# Mutating an antibody Fv against a Nostoc AMP-binding enzyme

The target, an AMP-binding enzyme from an unclassified Nostoc (possibly a single domain of it): MEVEQCLYRHEAVLECAVIAIPHAKRGEVPKAFVTLKEGAQVTEQELIQFCRYQIAAFKCPTTIEFTTLPKTSTGKIQKYLLREKEWVGYEKRIYGG

The starting Fv: VH: QVQLQQPGTELVNPGASLKMSCKTSGYIYTFNWTHWVKQTPGQGLEWIGAIDIGEGTISYSQKFKGKATLTTDTSSSTAYMQLSSLTSEDSAVYYCARVLHDGLAYWGQGTSVTVSS VL: QIVLTQSPSSLAVSVGEKVTLSCKSSQSVYDVDEGRDSLAWYQQKSGRSPKLLLHWAEKQLSGVPDRFTGSGSGTDFTLTISSVKAEDLAVYYCQQADDDKITFGGGTKLEIK

This is the structural model for those sequences.
């Protein structure tokens, strides 16, 4: 929420979603998925730094994937599909492990 | 920039069918749902339905099932809506629109349909 | 099926006044997966297409003047115009979206004295 609001302030960002993903040391870390406006160019590091100027560093995304976002017909972002992709294997590892 | 082009005015006879177009141009990412909205003078906005230009998947408002038929031509980035069995109650402005998140951010100029004898 | 009720149906105000427009939903419009209220606000001037002002209840689109703000959660939402200008003469609609359908409110007509 706060991280997404920050990313939306950047003029290059068309759409974004931020989810928690697995991290071996920290348990979970934020990852952002960003669609850029037509013709816009910005790097992962530039967007992360843009966020670090505005919010606490531990809230900032650790990685940013530039991609399109899964959405319903009414444009609602389906974060559960992003989580399923990023958490592949973890329920099996946690249970069987 | 995203633009949606619609024909401006259609005058049609009662009982006829009318097929109208909505051509999208400009930046297009993989999410290509086109929504249709009716506005009768003095009344509010009514959502008709939506179609994915790429895959042709459709969602209809229950009220407009049997009245509206949505189709698409992927090669030309054009969505179509056909209204059947026209009556004076179908006289309205019909908009096409594209969603950004949970809102309709891009709108055509609307097609003004007049059903008269 | 969600019903959106807007109030008042119309009002007239002077330039510079603060305006508060209400949108009430028959059910919560909060989307658990997105973590947001799925509510949008539109301005429609006579003879023009609707213009999206706010989405997610409070998020302004680029180019929308700062005087337009949204607030509320769940079922009760407000569009506020902090200092009305003559150019704000329009009908204002709220809108919700579930996963596959959209519903509009009936609109509030704003007139400038």
């Amino acid at each position: 929420m706060e991280v997404e609001q920050c990313l939306y302030r950047h003029e290059a960002v068309l759409e974004c979603a931020v989810i928690a993903i697995p991290h071996a040391k920290r348990g979970e870390v934020p990852k952002a998925f960003v669609t850029l406006k037509e013709g816009a160019q910005v790097t992962e590091q530039e967007l992360i730094q843009f966020c670090r100027y505005q919010i606490a560093a531990f809230k900032c995304p650790t990685t940013i994937e530039f991609t399109t976002l899964p959405k319903t017909s009414t444009g609602k972002i389906q974060k559960y599909l992003l989580r399923e992709k990023e958490w592949v294997g973890y329920e099996k590892r946690i249970y069987g492990g | 920039q995203v633009q949606l082009q619609q024909p401006g005015t259609e005058l049609v006879n009662p009982g006829a069918s009318l097929k109208m177009s909505c051509k999208t141009s400009g930046y297009i990412y993989t999410f290509n749902w086109t929504h249709w909205v009716k506005q009768t003078p003095g009344q509010g906005l009514e959502w008709i339905g939506a179609i994915d230009i790429g895959e042709g998947t459709i969602s209809y408002s229950q009220k407009f099932k049997g009245k509206a038929t949505l189709t698409t031509d992927t090669s030309s980035s054009t969505a179509y809506m056909q209204l059947s069995s026209l009556t004076s109650e179908d006289s309205a402005v019909y908009y096409c629109a594209r969603v950004l998140h949970d809102g309709l951010a891009y709108w055509g100029q609307g097609t003004s349909v007049t059903v008269s004898s | 099926q969600i019903v959106l009720t807007q109030s008042p149906s119309s009002l007239a105000v002077s330039v510079g006044e603060k305006v508060t427009l209400s949108c009430k939903s028959s059910q919560s419009v909060y989307d658990v997966d997105e973590g947001r209220d799925s509510l949008a606000w539109y301005q429609q001037k006579s003879g023009r297409s609707p213009k999206l002002l706010l989405h997610w209840a409070e998020k302004q689109l680029s180019g929308v003047p700062d005087r337009f703000t949204g607030s509320g959660s769940g079922t009760d939402f407000t569009l506020t115009i902090s200092s009305v200008k003559a150019e704000d003469l329009a009908v204002y609609y709220c809108q919700q979206a579930d996963d596959d359908k959209i519903t509009f409110g009936g609109g509030t007509k704003l007139e400038i004295k």

Residues are numbered sequentially along each chain, and antibody positions are marked VH or VL. All structures and binding effects came from computational prediction, so they are plausible estimates and not measurements.

The site centred on a target loop running from K71 to I77. In the starting design, VH F31, W33 and H35 gathered around target S73, while the backbone of VL A97 to D99 hydrogen-bonded along the loop. CDR-L1 supplied charge pairs: VL D31 with target K76, VL D33 with target R83, and VL R36 with target E4. VL W56 rested against target Y8, on a helix.

## VH F31Y

VH F31Y was predicted to diminish binding greatly, so the starting design remained the current lead. The CDR-H1 phenylalanine had lain against target K71, S73 and G75. Tyrosine adds only a hydroxyl, but this candidate could not be placed reliably on the target, leaving no contacts to explain the loss.

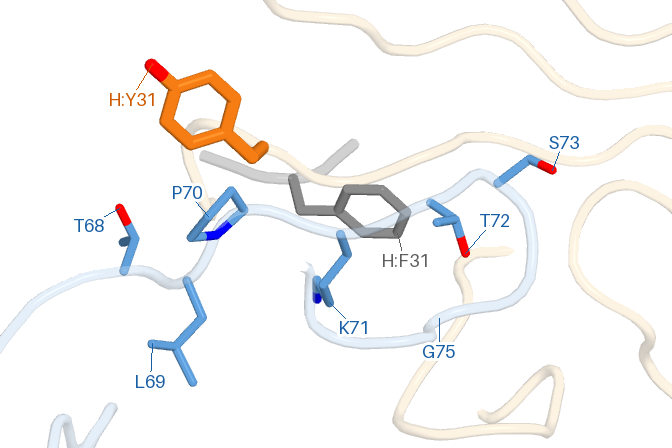
VH F31Y near target K71, S73 and G75, with the old side chain gray, the new one orange and target residues blue. Here and below, any dashes link polar atoms that lie close in one sampled model; only those that persist from model to model count as bonds in the text.

## VH D102E

Predicted binding was improved by VH D102E, and this candidate became the current lead. The CDR-H3 aspartate had only grazed target T74, G75 and K76. Glutamate packed against the latter two and formed a salt bridge with the lysine, probably because its extra methylene brought the negative charge within reach. VL S38 also gained a hydrogen bond to target K76, although VL D31 stopped packing against it.

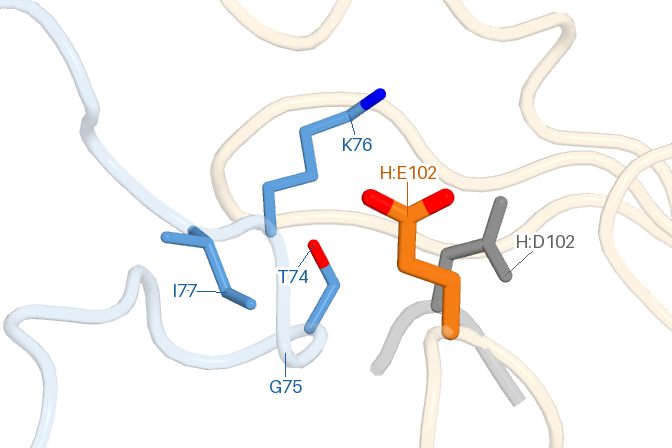
VH D102E with target T74, G75, K76 and I77.

## VL E34N/K59R/K101T

VL E34N/K59R/K101T was predicted to boost binding, and all three mutations joined VH D102E in the current lead. In CDR-L2, VL R59 packed against target Y8, which the lysine had only brushed; arginine's flat guanidinium group suits an aromatic ring. VL N34 kept the hydrogen bond to the target I77 backbone but shed the glutamate's other contacts, and VL position 101 stayed marginal to target T74. VL D33 lost its hydrogen bonds to the backbone of target K79 and Y80. The arginine contact was a plausible source of the gain, but no mutation's share could be separated.

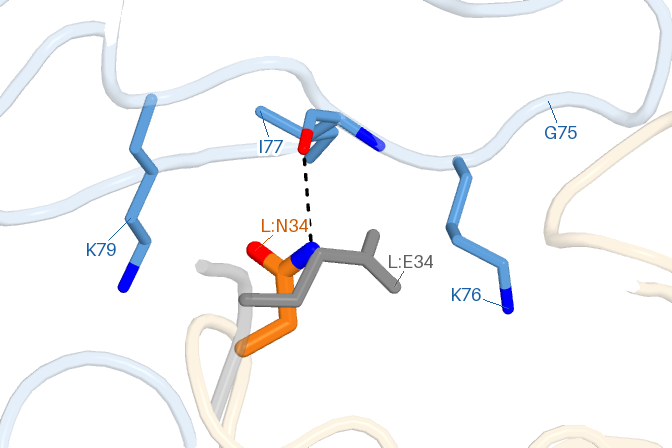
VL E34N with target K76, I77 and K79.

## VH Y29L/F31N with VL G35E

Combining VH Y29L/F31N with VL G35E was predicted to be harmful, and the candidate was dropped. VH L29 still touched target L14, while VH N31 traded part of the ring's packing for a hydrogen bond to the target T72 backbone. VL E35 found no stable partner. Elsewhere, target K76 lost its bonds to VH E102 and VL S38, and VL W56 left target Y8, losses that may have outweighed the restored hydrogen bonds of VL D33.

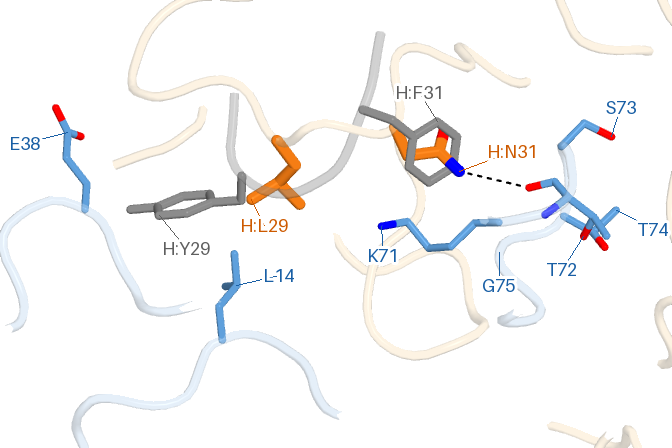
VH F31N and Y29L with target L14, E38 and K71 to G75.

## VL R59P

With VL R59P, predicted binding was reduced, so the arginine stayed. Proline lost the contact with target Y8, and VH Y27 and VL I102 came away from target E38 and T74, respectively. This suggested that the arginine's packing mattered, though proline's rigid backbone could also have disturbed CDR-L2.

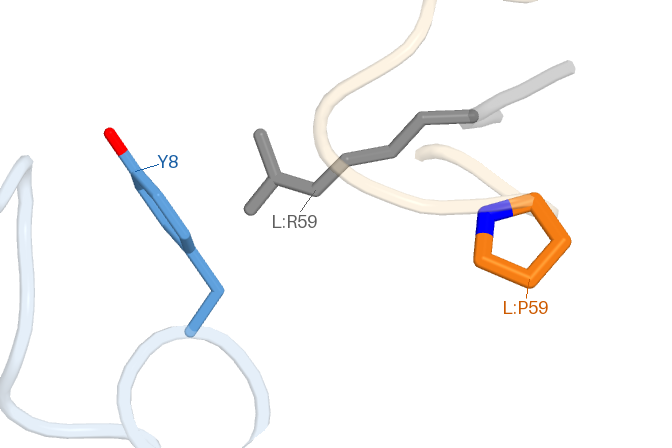
VL R59P with target Y8.

## VH I28T/Y29L/I58T

VH I28T/Y29L/I58T left predicted binding essentially unchanged and was not adopted. VH positions 28 and 58 had no lasting target contact as either isoleucine or threonine. VH L29 gave up the tyrosine's packing against target L14 and only skimmed target T68, apparently at little cost.

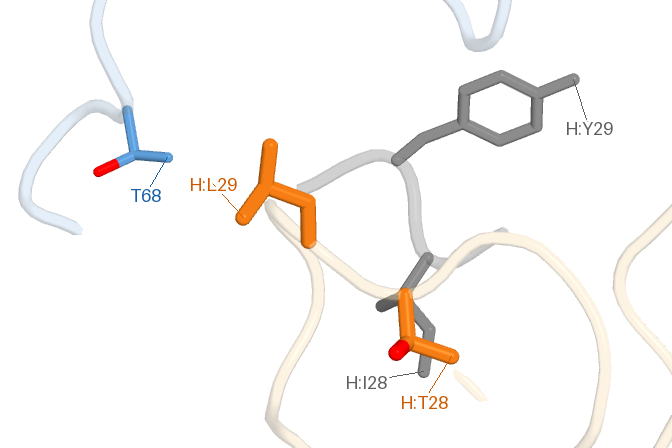
VH Y29L and I28T with target T68, the old binder overlaid on the new pose.

## VH F31N/T57D with VL G35E

Predicted binding was sharply reduced by VH F31N/T57D with VL G35E, and the current lead stood. VH N31 replaced aromatic packing with hydrogen bonds to the backbone of target T72 and S73. VH D57 made no steady contact, and VL E35 only brushed target M1 and G96. Target K76 again lost its bonds to VH E102 and VL S38, which may have contributed, but the contacts did not explain the size of the drop.

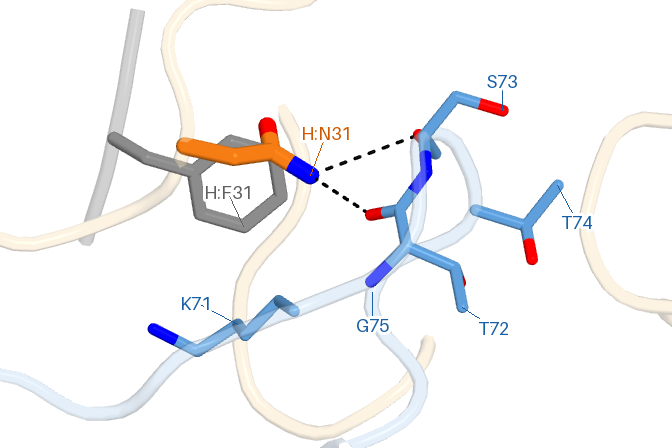
VH F31N beside target K71 to G75.

## VH F31Q/W33L/V99H

VH F31Q/W33L/V99H was predicted to be very harmful and was discarded. VH Q31 scarcely reached target K71, VH L33 stayed against target S73, and VH H99 touched target K71 and G75 where valine had touched T74. The antibody shifted, losing the VH H35 hydrogen bond to target S73 and the bonds from VH E102 and VL S38 to target K76. Removing two aromatic side chains while enlarging the valine probably spoiled the fit around the loop.

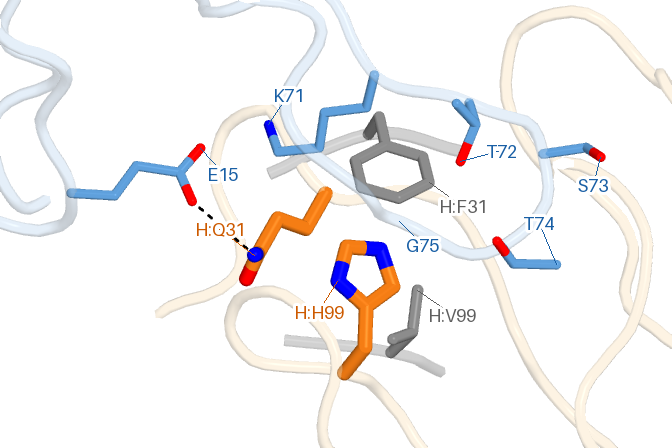
VH F31Q and V99H with target E15 and K71 to G75.

## VH Y29L

On its own, VH Y29L was predicted to be harmless, but it offered no gain and was not kept. Leucine made no stable target contact, which suggested that the tyrosine's packing against target L14 was dispensable.

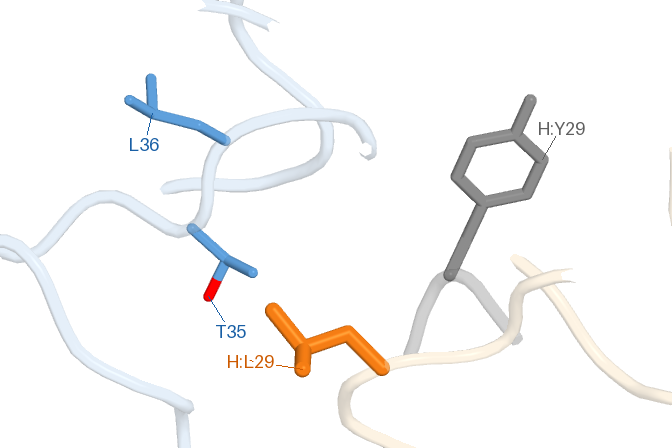
VH Y29L with target T35 and L36, the old binder overlaid on the new pose.

## VH F31N

Predicted binding was about the same with VH F31N alone, and the current lead kept phenylalanine. Asparagine made only glancing contact with the target loop where the ring had packed. Losing the ring therefore did not by itself explain the two harmful candidates containing this mutation. Both also carried VL G35E, a suspect that was never tested alone.

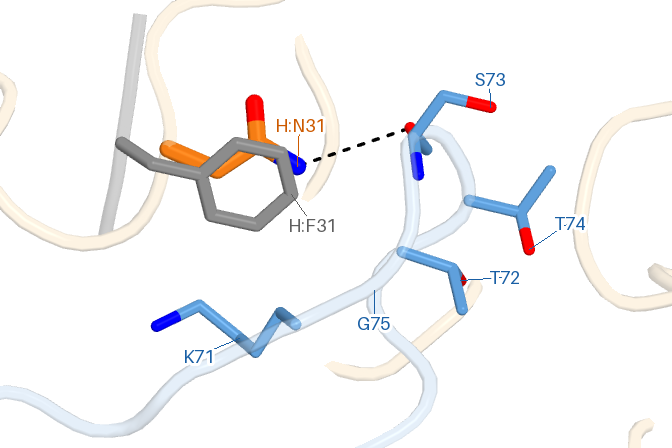
VH F31N with target K71, T72, S73 and G75.

## VH S59P

VH S59P was predicted to be harmless and was not carried forward. Serine and proline alike only grazed target S73, so this CDR-H2 position seemed to contribute little.

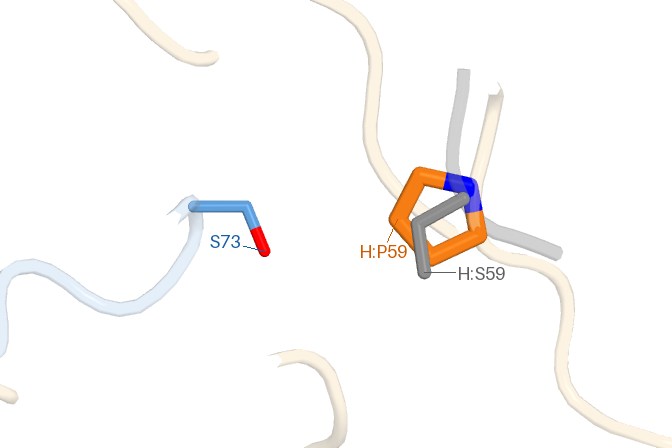
VH S59P with target S73.

## VH T30S/F31Y with VL S38T

VH T30S/F31Y with VL S38T left predicted binding roughly unchanged, and the current lead was retained. VH Y31 preserved the ring's packing and added a hydrogen bond to the target S73 backbone, while VH S30 met target T68. Target K76 lost its bonds to VL position 38, VL A97 and VH E102 but gained a salt bridge with VL D99. Gains and losses may have cancelled. VH F31Y had fared very badly in the starting design, so its effect appeared to depend on the surrounding sequence.

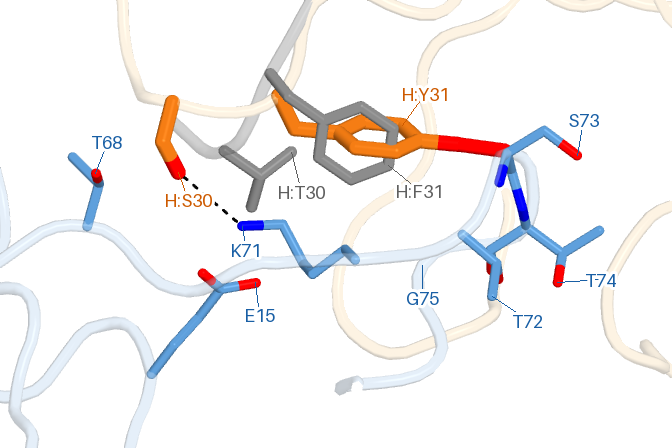
VH F31Y and T30S with target T68 and K71 to G75.

## VH G54I

No real change in predicted binding followed VH G54I, which was set aside. Neither residue at this CDR-H2 position engaged the target. VH Y27 slipped off target E38 and VH F31 off target G75, without evident penalty.

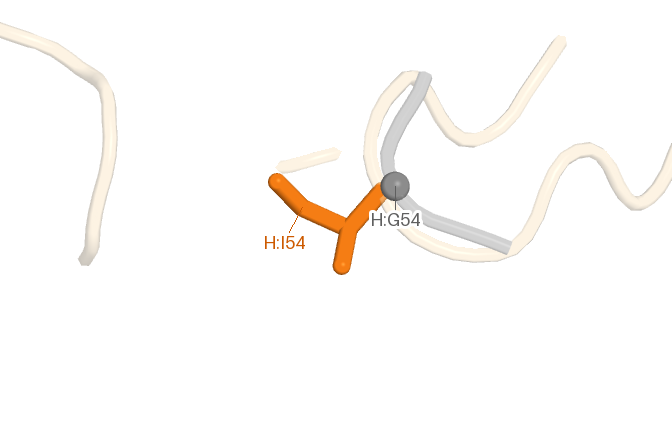
VH G54I, with no target residue near enough to draw.

## VL S38G/D99Y/T101K

VL S38G/D99Y/T101K was predicted to diminish binding and was rejected. Glycine removed the hydroxyl that had bonded to target K76, and the VH E102 salt bridge disappeared too. VL Y99 still held the target loop through its backbone, bonding to T72 and S73 instead of T72 and T74, while VL K101 remained peripheral. Poorer coordination of the target lysine was a likely cause, though the mutations were not separated.

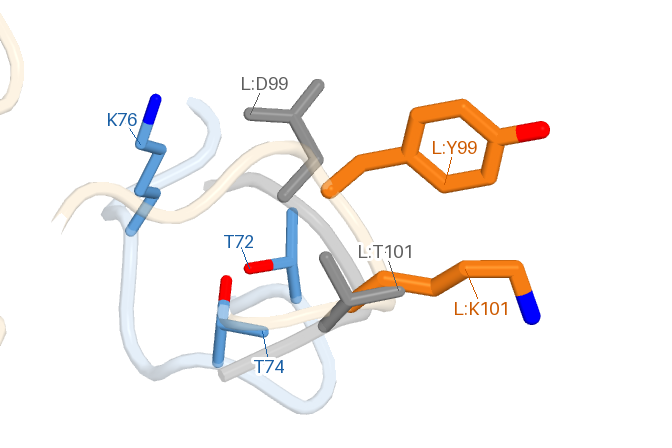
VL D99Y and T101K with target T72, T74 and K76.

## VL D98N

With VL D98N, predicted binding was essentially unchanged, and the aspartate stayed. The backbone hydrogen bond to target T74 passed from this position to VL A97, and VL N98 bonded to target K76 through both backbone and side chain. These bonds may have offset the lysine's lost links to VH E102, VL D31 and VL S38.

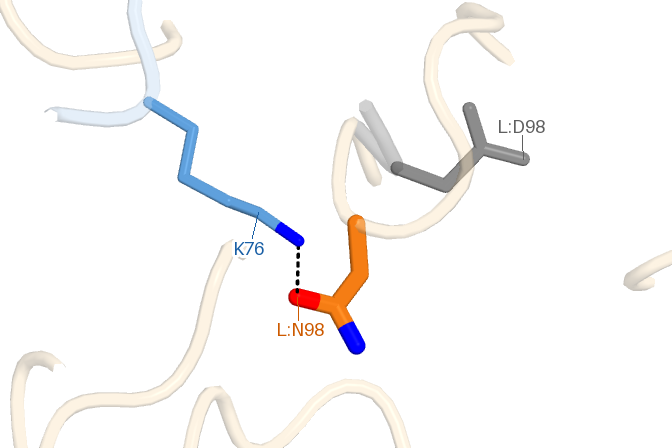
VL D98N with target K76.

## VL S38Y

VL S38Y was predicted to be harmful, so serine was kept. Tyrosine packed against target K76 instead of hydrogen-bonding to it, and VH E102 lost both its packing and its salt bridge there. The bulky ring probably crowded out the glutamate, and a new salt bridge from VL D99 to the lysine was evidently not enough to compensate.

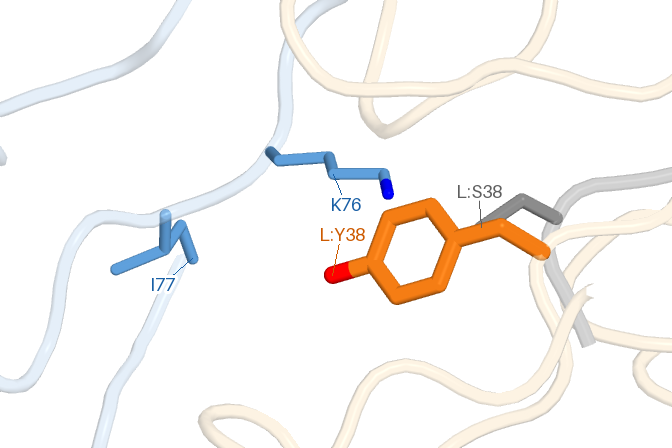
VL S38Y with target K76 and I77.

## The design carried forward

The best design combined VH D102E with VL E34N/K59R/K101T, and its predicted binding was greatly improved over the start, with a confidently modelled interface.

Its sequence: VH: QVQLQQPGTELVNPGASLKMSCKTSGYIYTFNWTHWVKQTPGQGLEWIGAIDIGEGTISYSQKFKGKATLTTDTSSSTAYMQLSSLTSEDSAVYYCARVLHEGLAYWGQGTSVTVSS VL: QIVLTQSPSSLAVSVGEKVTLSCKSSQSVYDVDNGRDSLAWYQQKSGRSPKLLLHWAERQLSGVPDRFTGSGSGTDFTLTISSVKAEDLAVYYCQQADDDTITFGGGTKLEIK

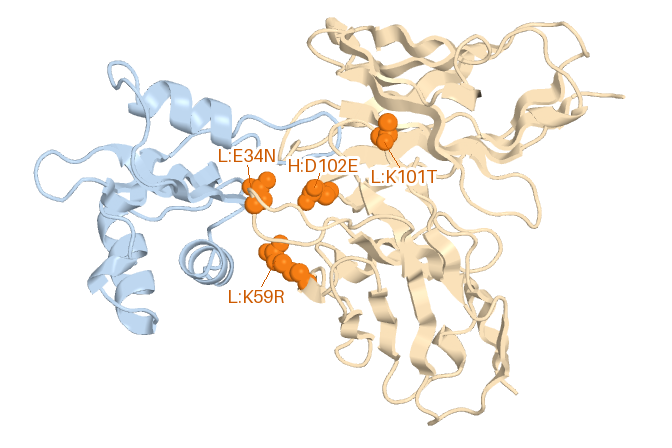
The whole final complex, with the target pale blue, the binder pale orange and side chains that differ from the start as orange spheres.

## What this target wants from a binder

The predictions favored surrounding target K76 with acidic and small polar partners: a glutamate at VH 102 for reach, an aspartate at VL 31 and a serine at VL 38. Every harmful candidate made after VH D102E, except VL R59P, lost the glutamate's salt bridge. Two harmless candidates lost it too, so other polar arrangements could apparently match it, though none did better.

The rest of the target loop was held by VH W33, H35 and V99 and the CDR-L3 backbone, while VH F31 could give way to asparagine. Beyond the loop, the favored design placed the flat side chains of VL W56 and R59 against target Y8 and kept the charge pairs of VL D33 and R36.

The predictions argued against a bulky ring at VL 38, proline at VL 59 and the joint mutation VH F31Q/W33L/V99H. They also suggested caution with VL G35E, VL S38G and the context-dependent VH F31Y. VH positions 28, 29, 54, 58 and 59 tolerated substitution but offered no predicted gain.